Mutations in an 88-residue minibinder against the chi subunit of DNA polymerase III

The target is the chi subunit of DNA polymerase III from Gammaproteobacteria, a small protein of the bacterial replication machinery. The site poses a mixed chemical problem. One side is a helix that presents a tryptophan beside two aspartates, so a binder must cover a broad aromatic surface and also answer negative charge. The other side is a run of loops rich in proline and glycine, with a phenylalanine, a histidine and a glutamate among them. These loops offer greasy patches and exposed backbone, but few deep pockets. The starting binder meets the site mainly with its β-strands and the loops between them.

Target sequence: MNAIFWILSDQQQAPAHAKAANVTAHIHYACVLAADLYRQNKKLLIGVENQDQAHIVDDWLWQFEADRFIPHNLPGEGPHYGSPVEINWEPSQQRRGCFVNMCQTLPDYVGKLKGVNEWHDFVPNDDVGKAAARERYKLLKQAGFNLTTNQIPDSIV
Starting binder sequence: GFLTWAQFELAKDGTVKAQVATKDGVLLGRPAEFEPFQDQLREVLEKVVAKLDDDEEPEKKRITGADLTDEALKALDEIVKAALKAAQ

Predicted complex (target, then binder):
């Protein structure tokens, strides 16, 4: 299983429209990544810690690209066979090849995720977030994931 | 009905955003798909919102299939059929 850690450098900030909506660079780039995976015809789960975080991501997916549409749903919503993008704080009932992790600690349900072959994670630019990301990186490496890191492009943030 | 799933967002300025799925599994939600139908969508959804809770006036109101009457669903089915045809 492959894992990519997307790095937000210390100088990168949320774009103006995300700042105006009180959306962090982390949440904004997670939405950008979700849109990119959707455009590659991939199904994904955005793993969040709780319902409040899920609603923040859901609201931003509606707004962040004014001319685009990213089909997505929260638990208990969605078309019959599910949307390409699901946001959940529990394991998905559907097989999804991509997992986009927004949780600070690895979620307890990681072992219940079926069909995941792409793990996407983040290194935020605050000290607490960096330390938490380092722990997730270590745990995924111990679990046998093939880990890579990528810099988030300046053109996105 | 024609729609198997629908969500709408009605802003205070009257702008409507939508995510919908049809019986055939087609997903619509691009702003350009619904731009010609904004007045029709707003008219239906404002009536739905007026029948819900008066106590809160949020800047944006999320409207789900559970909020919709049969009358509203029939109107929205026709609007989305027209939007789908126009997008082809």
């Amino acid at each position: 299983m492959n894992a990519i850690f997307w790095i937000l450098s210390d100088q990168q900030q949320a774009p103006a429209h995300a700042k105006a909506a009180n959306v962090t660079a982390h949440i904004h780039y997670a939405c950008v990544l979700a849109a990119d995976l959707y455009r590659q015809n991939k199904k994904l789960l955005i793993g969040v810690e709780n319902q409040d975080q899920a609603h923040i991501v859901d609201d931003w997916l509606w707004q962040f690209e004014a001319d685009r549409f990213i089909p997505h749903n929260l638990p208990g919503e969605g078309p019959h066979y599910g949307s390409p993008v699901e946001i959940n704080w529990e394991p998905s009932q559907q097989r999804r090849g991509c997992f986009v992790n927004m949780c600070q600690t690895l979620p307890d349900y990681v072992g219940k995720l079926k069909g995941v072959n792409e793990w996407h994670d983040f290194v935020p630019n605050d000290d607490v977030g960096k330390a938490a990301a380092r722990e997730r990186y270590k745990l995924l490496k111990q679990a046998g994931f093939n880990l890579t890191t990528n810099q988030i492009p300046d053109s996105i943030v | 009905g024609f729609l198997t799933w629908a969500q709408f967002e009605l802003a205070k300025d009257g702008t409507v955003k939508a995510q919908v799925a049809t019986k055939d599994g087609v997903l619509l939600g691009r702003p350009a798909e619904f731009e010609p139908f904004q007045d029709q969508l707003r008219e239906v959804l404002e009536k739905v919102v007026a029948k819900l809770d008066d106590d809160e006036e949020p800047e944006k109101k999320r409207i789900t299939g559970a909020d919709l009457t049969d009358e509203a669903l029939k109107a929205l089915d026709e609007i989305v059929k027209a939007a789908l045809k126009a997008a082809q």

All structures and outcomes here are computed from modelled interfaces; none has been measured in an experiment. Each trial is compared with the working design, meaning the best design so far.

Trial 1 combines two mutations in the binder, Arg30 to Glu and Arg62 to Leu. Arg30, in a loop, packs against the target's Phe69. Arg62, on the fourth strand, forms salt bridges with Asp58 and Asp59 and lies against Trp62. As long as both mutations are included, the binder is predicted to underperform the working design by a wide margin, and the working design stays as it was. The model no longer places the binder with confidence, so there are no new contacts to read. A likely contributor is the leucine, which cannot answer the two aspartates with a positive charge.

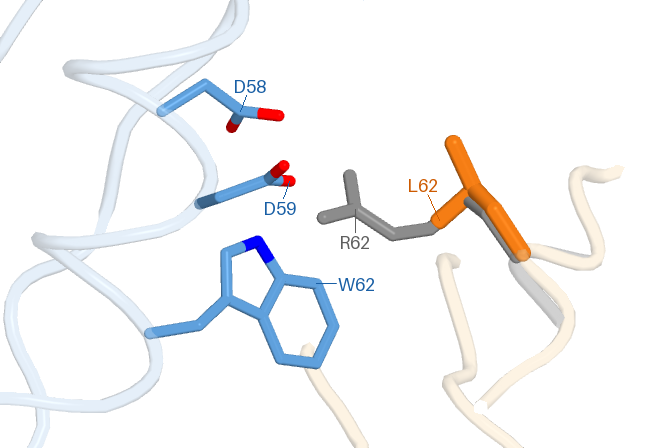
Close-up of Arg62 to Leu laid onto the earlier design's pose, with the old side chain in gray, the new one in orange and target residues Asp58, Asp59 and Trp62 in blue. Each close-up shows one of several predicted models, with close polar atoms joined by dashes; only those that persist from model to model count as bonds in the text.

Trial 2 brings Gln19 to Phe and Leu27 to Phe. Gln19, on the second strand, packs on Trp62 and Phe69 and hydrogen-bonds to the backbone of His72. Leu27, on the third strand, sits against Pro71, Pro79 and Pro84. The note on this pair is that it is expected to weaken affinity for the target severely, and neither mutation is kept. Again no reliable placement emerges. Phenylalanine at 19 gives up the polar group that reaches the His72 backbone, which may be part of the cost, but the two changes cannot be separated.

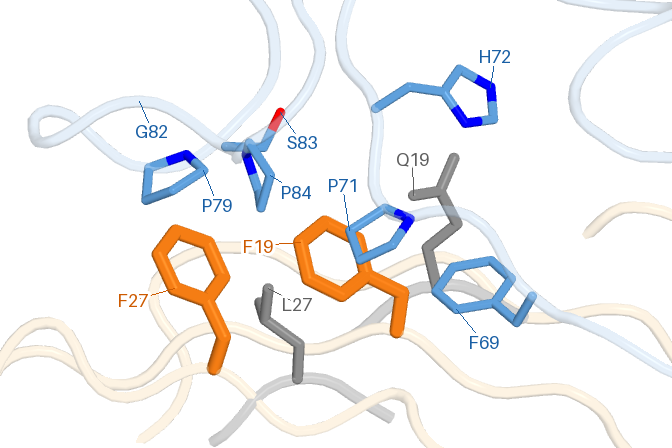
Close-up of Gln19 to Phe and Leu27 to Phe, with Phe69, Pro71, His72, Pro79 and neighboring target residues.

Trial 3 tests Asp39 to Thr, on the first helix, and Gly65 to Trp, in a loop. Neither original residue makes a steady contact with the target. Scored against the target, this variant shows a clear predicted gain in affinity, and both mutations are carried forward. Thr39 and Trp65 make no steady contact in this model either, so the contacts do not explain the gain, nor do they show which mutation provides it.

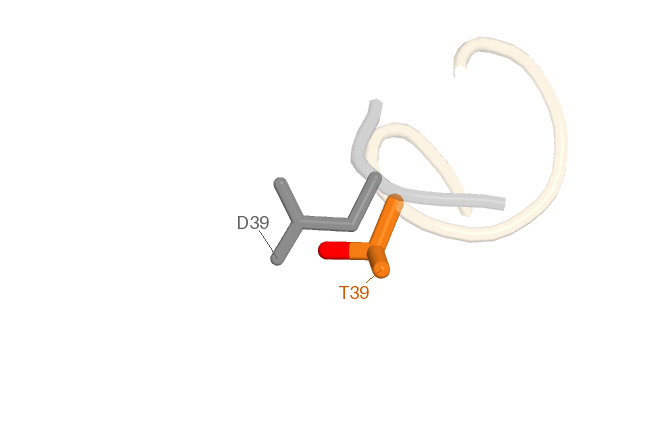
Close-up of Asp39 to Thr, with no target residue close enough to be drawn.

Trial 4 pairs Gln7 to Arg with Thr64 to Val. Gln7, on the first strand, packs on Trp62 and hydrogen-bonds to Glu77; Thr64, in a loop, has no steady contact. Following these mutations, the complex with the target is predicted to be less stable, and the working design is unchanged. Yet Arg7 gains contacts: salt bridges with Asp58 and Glu77, packing on Trp62 and Glu77, and hydrogen bonds to His72 and its backbone. Val64 only grazes Glu77. Elsewhere, the binder's Lys17 loses its hydrogen bond to the backbone of Trp62. That loss may matter, but the contacts alone do not account for the result.

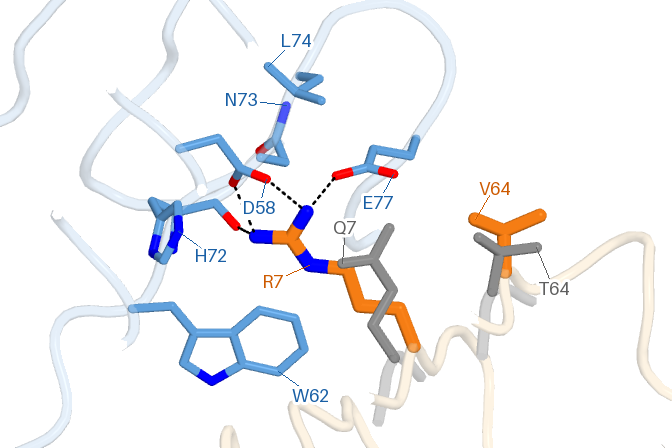
Close-up of Gln7 to Arg and Thr64 to Val, with Asp58, Trp62, His72, Glu77 and neighboring target residues.

Trial 5 introduces Gln19 to Arg and Ala66 to Ser. In the working design Gln19 packs on Trp62 and Phe69 and hydrogen-bonds to both the backbone and the side chain of His72. Ala66, in a loop, has no steady contact. The double variant probably binds much less strongly, and it is set aside. The predicted pose is too uncertain to interpret, and nothing in it shows whether Arg19, Ser66 or the combination is at fault.

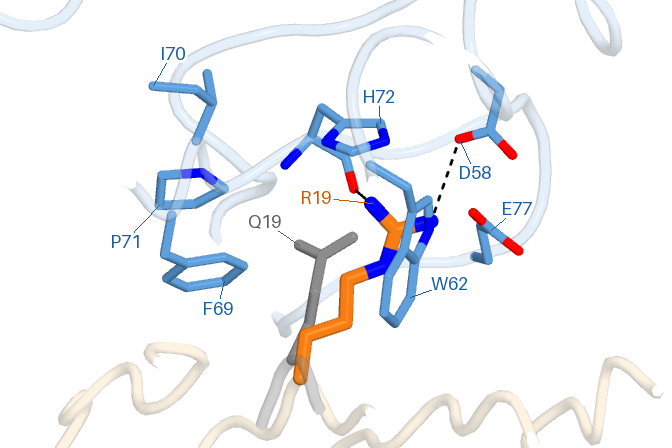
Close-up of Gln19 to Arg, with Asp58, Trp62, Phe69, Pro71, His72, Glu77 and neighboring target residues.

Trial 6 joins Gln7 to Met and Pro31 to Leu. Gln7 has the Trp62 and Glu77 contacts described above, and Pro31, in a loop, packs on Asp67. With both mutations in place, the binder is predicted to fall far behind the working design, which remains in use. Met7 still packs on Trp62 and Glu77 but loses the hydrogen bond, and Leu31 has no steady contact. Arg30 moves from Phe69 to Asp67, where it also hydrogen-bonds to the backbone, and Gln19 adds packing on Pro71. One plausible cost is a nonpolar side chain set beside the charged Glu77.

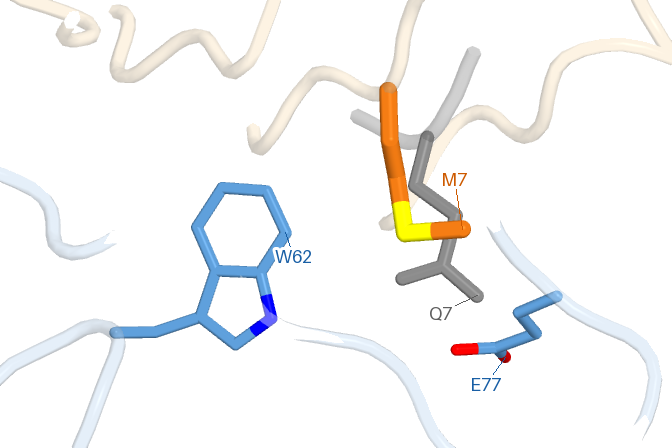
Close-up of Gln7 to Met, with Trp62 and Glu77 of the target.

Trial 7 changes two neighboring loop positions, Gly29 to Ala and Pro31 to Gly. Gly29 only brushes Phe69, while Pro31 packs on Asp67. The note here is that affinity for the target is predicted to stay about as it is, so the working design is retained. Ala29 still only brushes Phe69, Gly31 loses the Asp67 contact, and Arg30 no longer packs on Phe69. In exchange, Glu9 hydrogen-bonds to Gln63 and Lys60 packs on it. These gains may offset the losses, which suggests that the Pro31 contact is not essential.

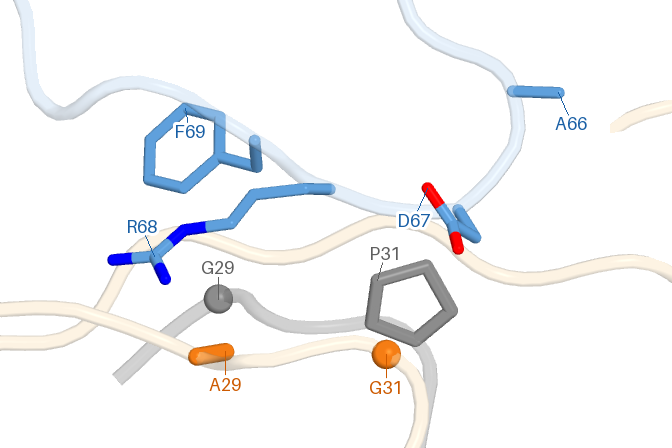
Close-up of Gly29 to Ala and Pro31 to Gly, with Ala66, Asp67, Arg68 and Phe69 of the target.

Trial 8 puts Leu27 to Phe together with Arg62 to Gly. Leu27 covers the three prolines, and Arg62 pairs with Asp58 and Asp59 while packing on Trp62. Scored against the target, the variant shows a large predicted loss in affinity, and neither mutation is adopted. No dependable pose results. Glycine has no side chain with which to meet the aspartates or cover the tryptophan, a probable part of the damage, though Phe27 may add to it.

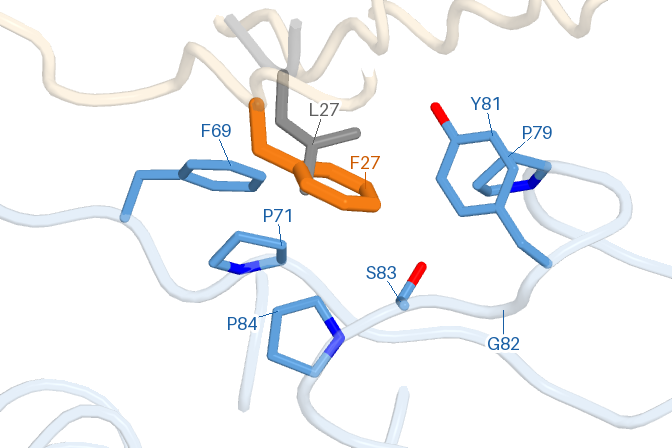
Close-up of Leu27 to Phe, with Phe69, Pro71, Pro79, Pro84 and neighboring target residues.

Trial 9 carries Gln7 to Glu and Leu27 to Met. Gln7 hydrogen-bonds to Glu77 and packs on Trp62; Leu27 packs on Pro71, Pro79 and Pro84. Following these mutations, the complex is predicted to be far less stable, and the working design stands. The binder cannot be positioned confidently. Glu7 would bring a negative charge close to the target's Glu77, so repulsion is a reasonable suspect, while the share due to Met27 is unknown.

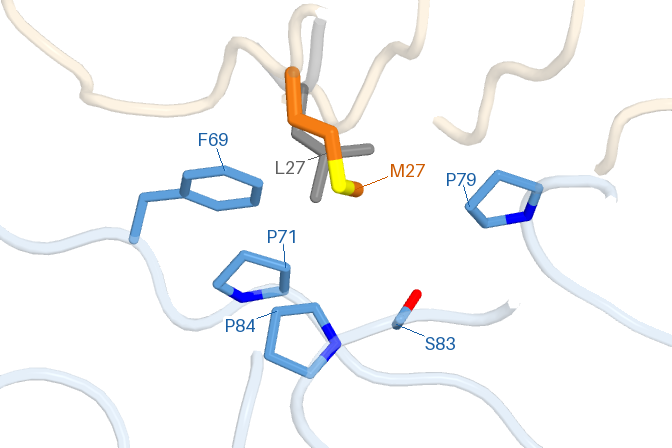
Close-up of Leu27 to Met, with Phe69, Pro71, Pro79, Ser83 and Pro84 of the target.

Trial 10 replaces Gln7 with Trp and Arg62 with Tyr. The first residue touches Trp62 and Glu77; the second holds Asp58 and Asp59 and lies on Trp62. The double variant probably binds much less strongly, and the working design does not change. The model gives no trustworthy arrangement. Tyrosine can stack on an aromatic surface but carries no positive charge for the aspartates, which may explain part of the loss.

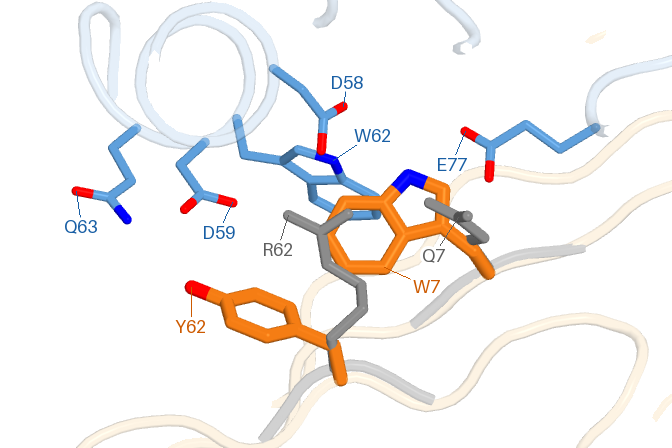
Close-up of Gln7 to Trp and Arg62 to Tyr laid onto the earlier design's pose, with Asp58, Asp59, Trp62, Gln63 and Glu77 of the target.

Trial 11 combines Lys17 to Leu with Gln19 to Arg, two positions on the second strand. Lys17 packs on Trp62 and hydrogen-bonds to its backbone. Gln19 packs on Trp62 and Phe69 and hydrogen-bonds to His72 and its backbone. As long as both mutations are included, the binder is predicted to outbind the working design by a wide margin, and both are carried forward. Leu17 packs on Trp62, and Arg19 takes up a hydrogen bond to the Trp62 backbone while still covering Trp62 and Phe69. The whole pose shifts: Trp5 leaves Glu77, Gly78 and Pro79 for Phe69 and Pro71, and the backbone of Thr4 hydrogen-bonds to Tyr81. The gain may come from nonpolar cover on Trp62 with the polar link kept by Arg19. Arg19 fares badly beside Ser66 in trial 5, so its value seems to depend on its surroundings.

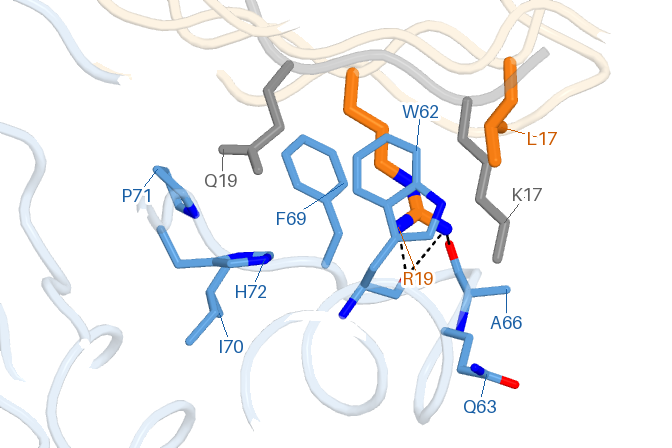
Close-up of Lys17 to Leu and Gln19 to Arg, with Trp62, Gln63, Phe69, Pro71, His72 and neighboring target residues.

Trial 12 tests Glu9 to Gln and Arg62 to Pro. Glu9, on the first strand, hydrogen-bonds to Trp62 and packs on it, and Arg62 keeps its salt bridges to Asp58 and Asp59. The note on this pair is a severe predicted weakening of affinity, and the working design is kept. The placement is not reliable. Proline removes the positive charge and also fits poorly within a β-strand, so it is a likely contributor; the effect of Gln9 stays hidden.

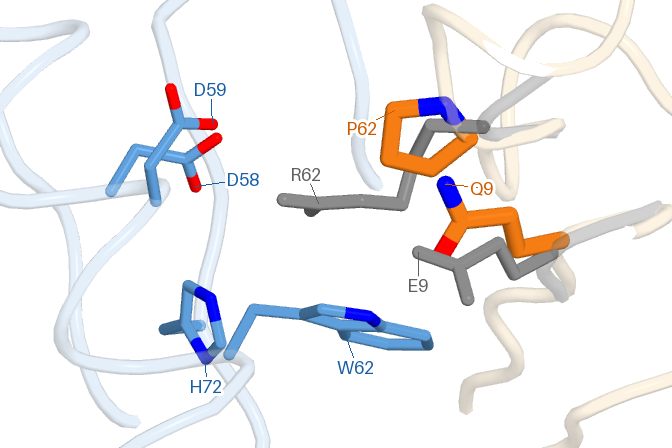
Close-up of Glu9 to Gln and Arg62 to Pro laid onto the earlier design's pose, with Asp58, Asp59, Trp62 and His72 of the target.

Trial 13 shortens two side chains, Leu17 to Ala and Arg62 to Ala. Both original residues pack on Trp62, and Arg62 also pairs with the two aspartates. Scored against the target, the variant shows a large predicted loss in affinity, and neither mutation is kept. No clear pose is found. Two smaller side chains probably leave Trp62 less covered, and the charge pairing is lost as well.

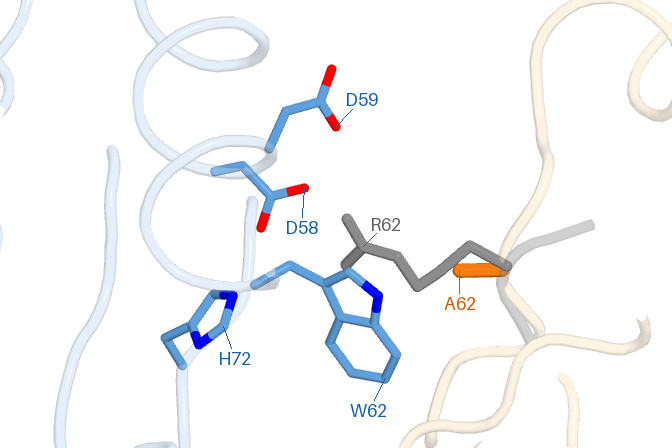
Close-up of Arg62 to Ala laid onto the earlier design's pose, with Asp58, Asp59, Trp62 and His72 of the target.

Trial 14 sets Arg19 to Gln, restoring the original residue, alongside Leu28 to Ile. Arg19 hydrogen-bonds to the Trp62 backbone and packs on Trp62 and Phe69; Leu28, on the third strand, only just reaches Phe69. Following these mutations, the complex is predicted to be far less stable, and the working design persists. Gln19 packs on Trp62, Phe69 and Pro71 and hydrogen-bonds to the His72 backbone, while Ile28 packs on Tyr38 and Pro71. The pose shifts, however: Trp5 returns to Gly78 and Pro79, Gln7 hydrogen-bonds to Glu77, and Thr4 loses its link to Tyr81. Losing Trp5's cover on Phe69 and Pro71 may outweigh the new contacts.

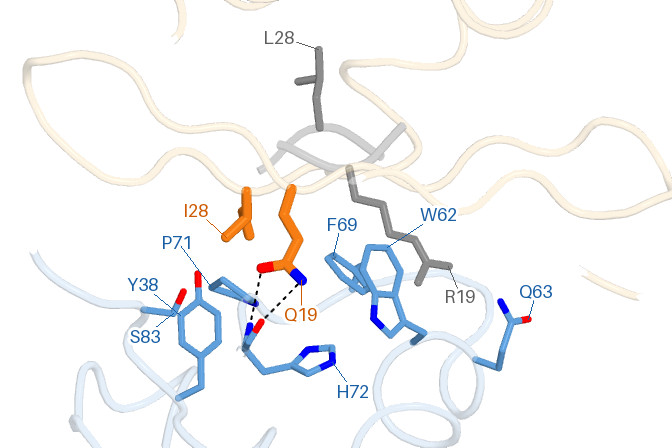
Close-up of Arg19 to Gln and Leu28 to Ile, with Tyr38, Trp62, Phe69, Pro71, His72 and neighboring target residues.

Trial 15 has Arg19 to Gly and Arg62 to Pro. Arg19 bridges Trp62 and Phe69, and Arg62 serves the aspartates and Trp62. The double variant probably binds much less strongly, and the working design is not altered. The model cannot settle on a pose. Two positively charged side chains disappear from a site that holds two aspartates, which fits the loss without dividing it between them.

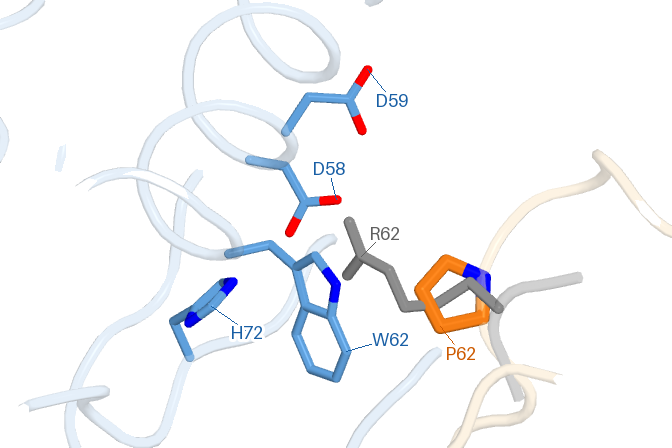
Close-up of Arg62 to Pro laid onto the earlier design's pose, with Asp58, Asp59, Trp62 and His72 of the target.

Trial 16 pairs Glu9 to Arg with Leu28 to Gln. Glu9 hydrogen-bonds to Trp62 and packs on it, and Leu28 barely reaches Phe69. With both mutations present, the binder is predicted to underperform the working design by a wide margin, and neither is adopted. Arg9 gains a salt bridge with Asp59 and packs on Asp59 and Trp62; Gln28 still has only a marginal contact. The pose shifts, with Trp5 moving off Phe69 and Pro71 onto Gly78 and Thr4 losing its bond to Tyr81. The new salt bridge apparently does not repay that rearrangement.

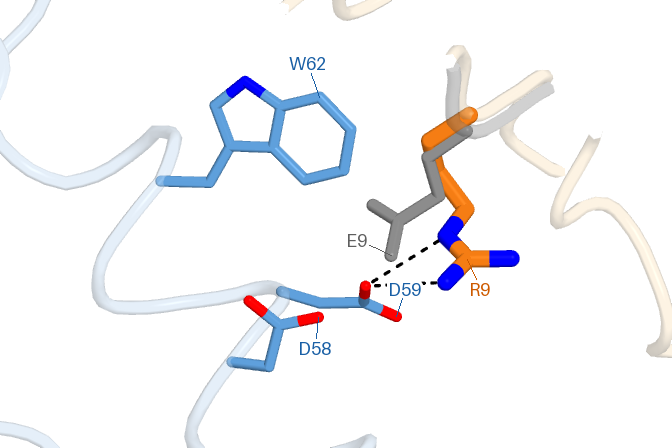
Close-up of Glu9 to Arg, with the old binder laid onto the new pose and target residues Asp58, Asp59 and Trp62.

The best design overall is therefore the one set in trial 11. It carries Asp39 to Thr, Gly65 to Trp, Lys17 to Leu and Gln19 to Arg, and is predicted to bind far more strongly than the starting binder.

Final binder sequence: GFLTWAQFELAKDGTVLARVATKDGVLLGRPAEFEPFQTQLREVLEKVVAKLDDDEEPEKKRITWADLTDEALKALDEIVKAALKAAQ

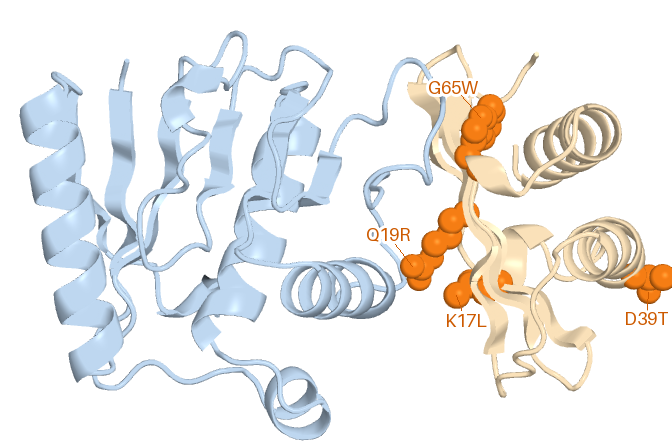
The whole final complex, with the target in pale blue, the binder in pale orange and the side chains that differ from the start as orange spheres.

What this target wants, as far as the predictions go, is a binder that covers Trp62 while answering the charge beside it. They favor arginine at 62, paired with Asp58 and Asp59: leucine, glycine, tyrosine, proline and alanine all accompany large losses, though always with a second mutation. They also favor leucine at 17 and arginine at 19 as a pair on Trp62, with Arg19 reaching Phe69. Neither is tested alone, and Arg19 fails beside Ser66.

On the loop side, Trp5 is best placed on Phe69 and Pro71, and the two later variants that lose this placement are both much worse. Leucine is the favored side chain at 27, against Tyr38, Phe69 and Pro71 in the final model; phenylalanine and methionine appear only in losing pairs. Trp65 packs on Gly78 and Pro79 in that model, but its own share of the gain is unproven.

At 7, the predictions favor a neutral, polar glutamine over arginine, methionine, glutamate or tryptophan, and at 9 they favor glutamate over glutamine or arginine, again with partners clouding the evidence. Pro31 looks replaceable. What to avoid is removing the charge at 62, or counting a new salt bridge or hydrogen bond as a gain in itself: Arg7 and Arg9 both add such contacts in variants predicted to bind less well.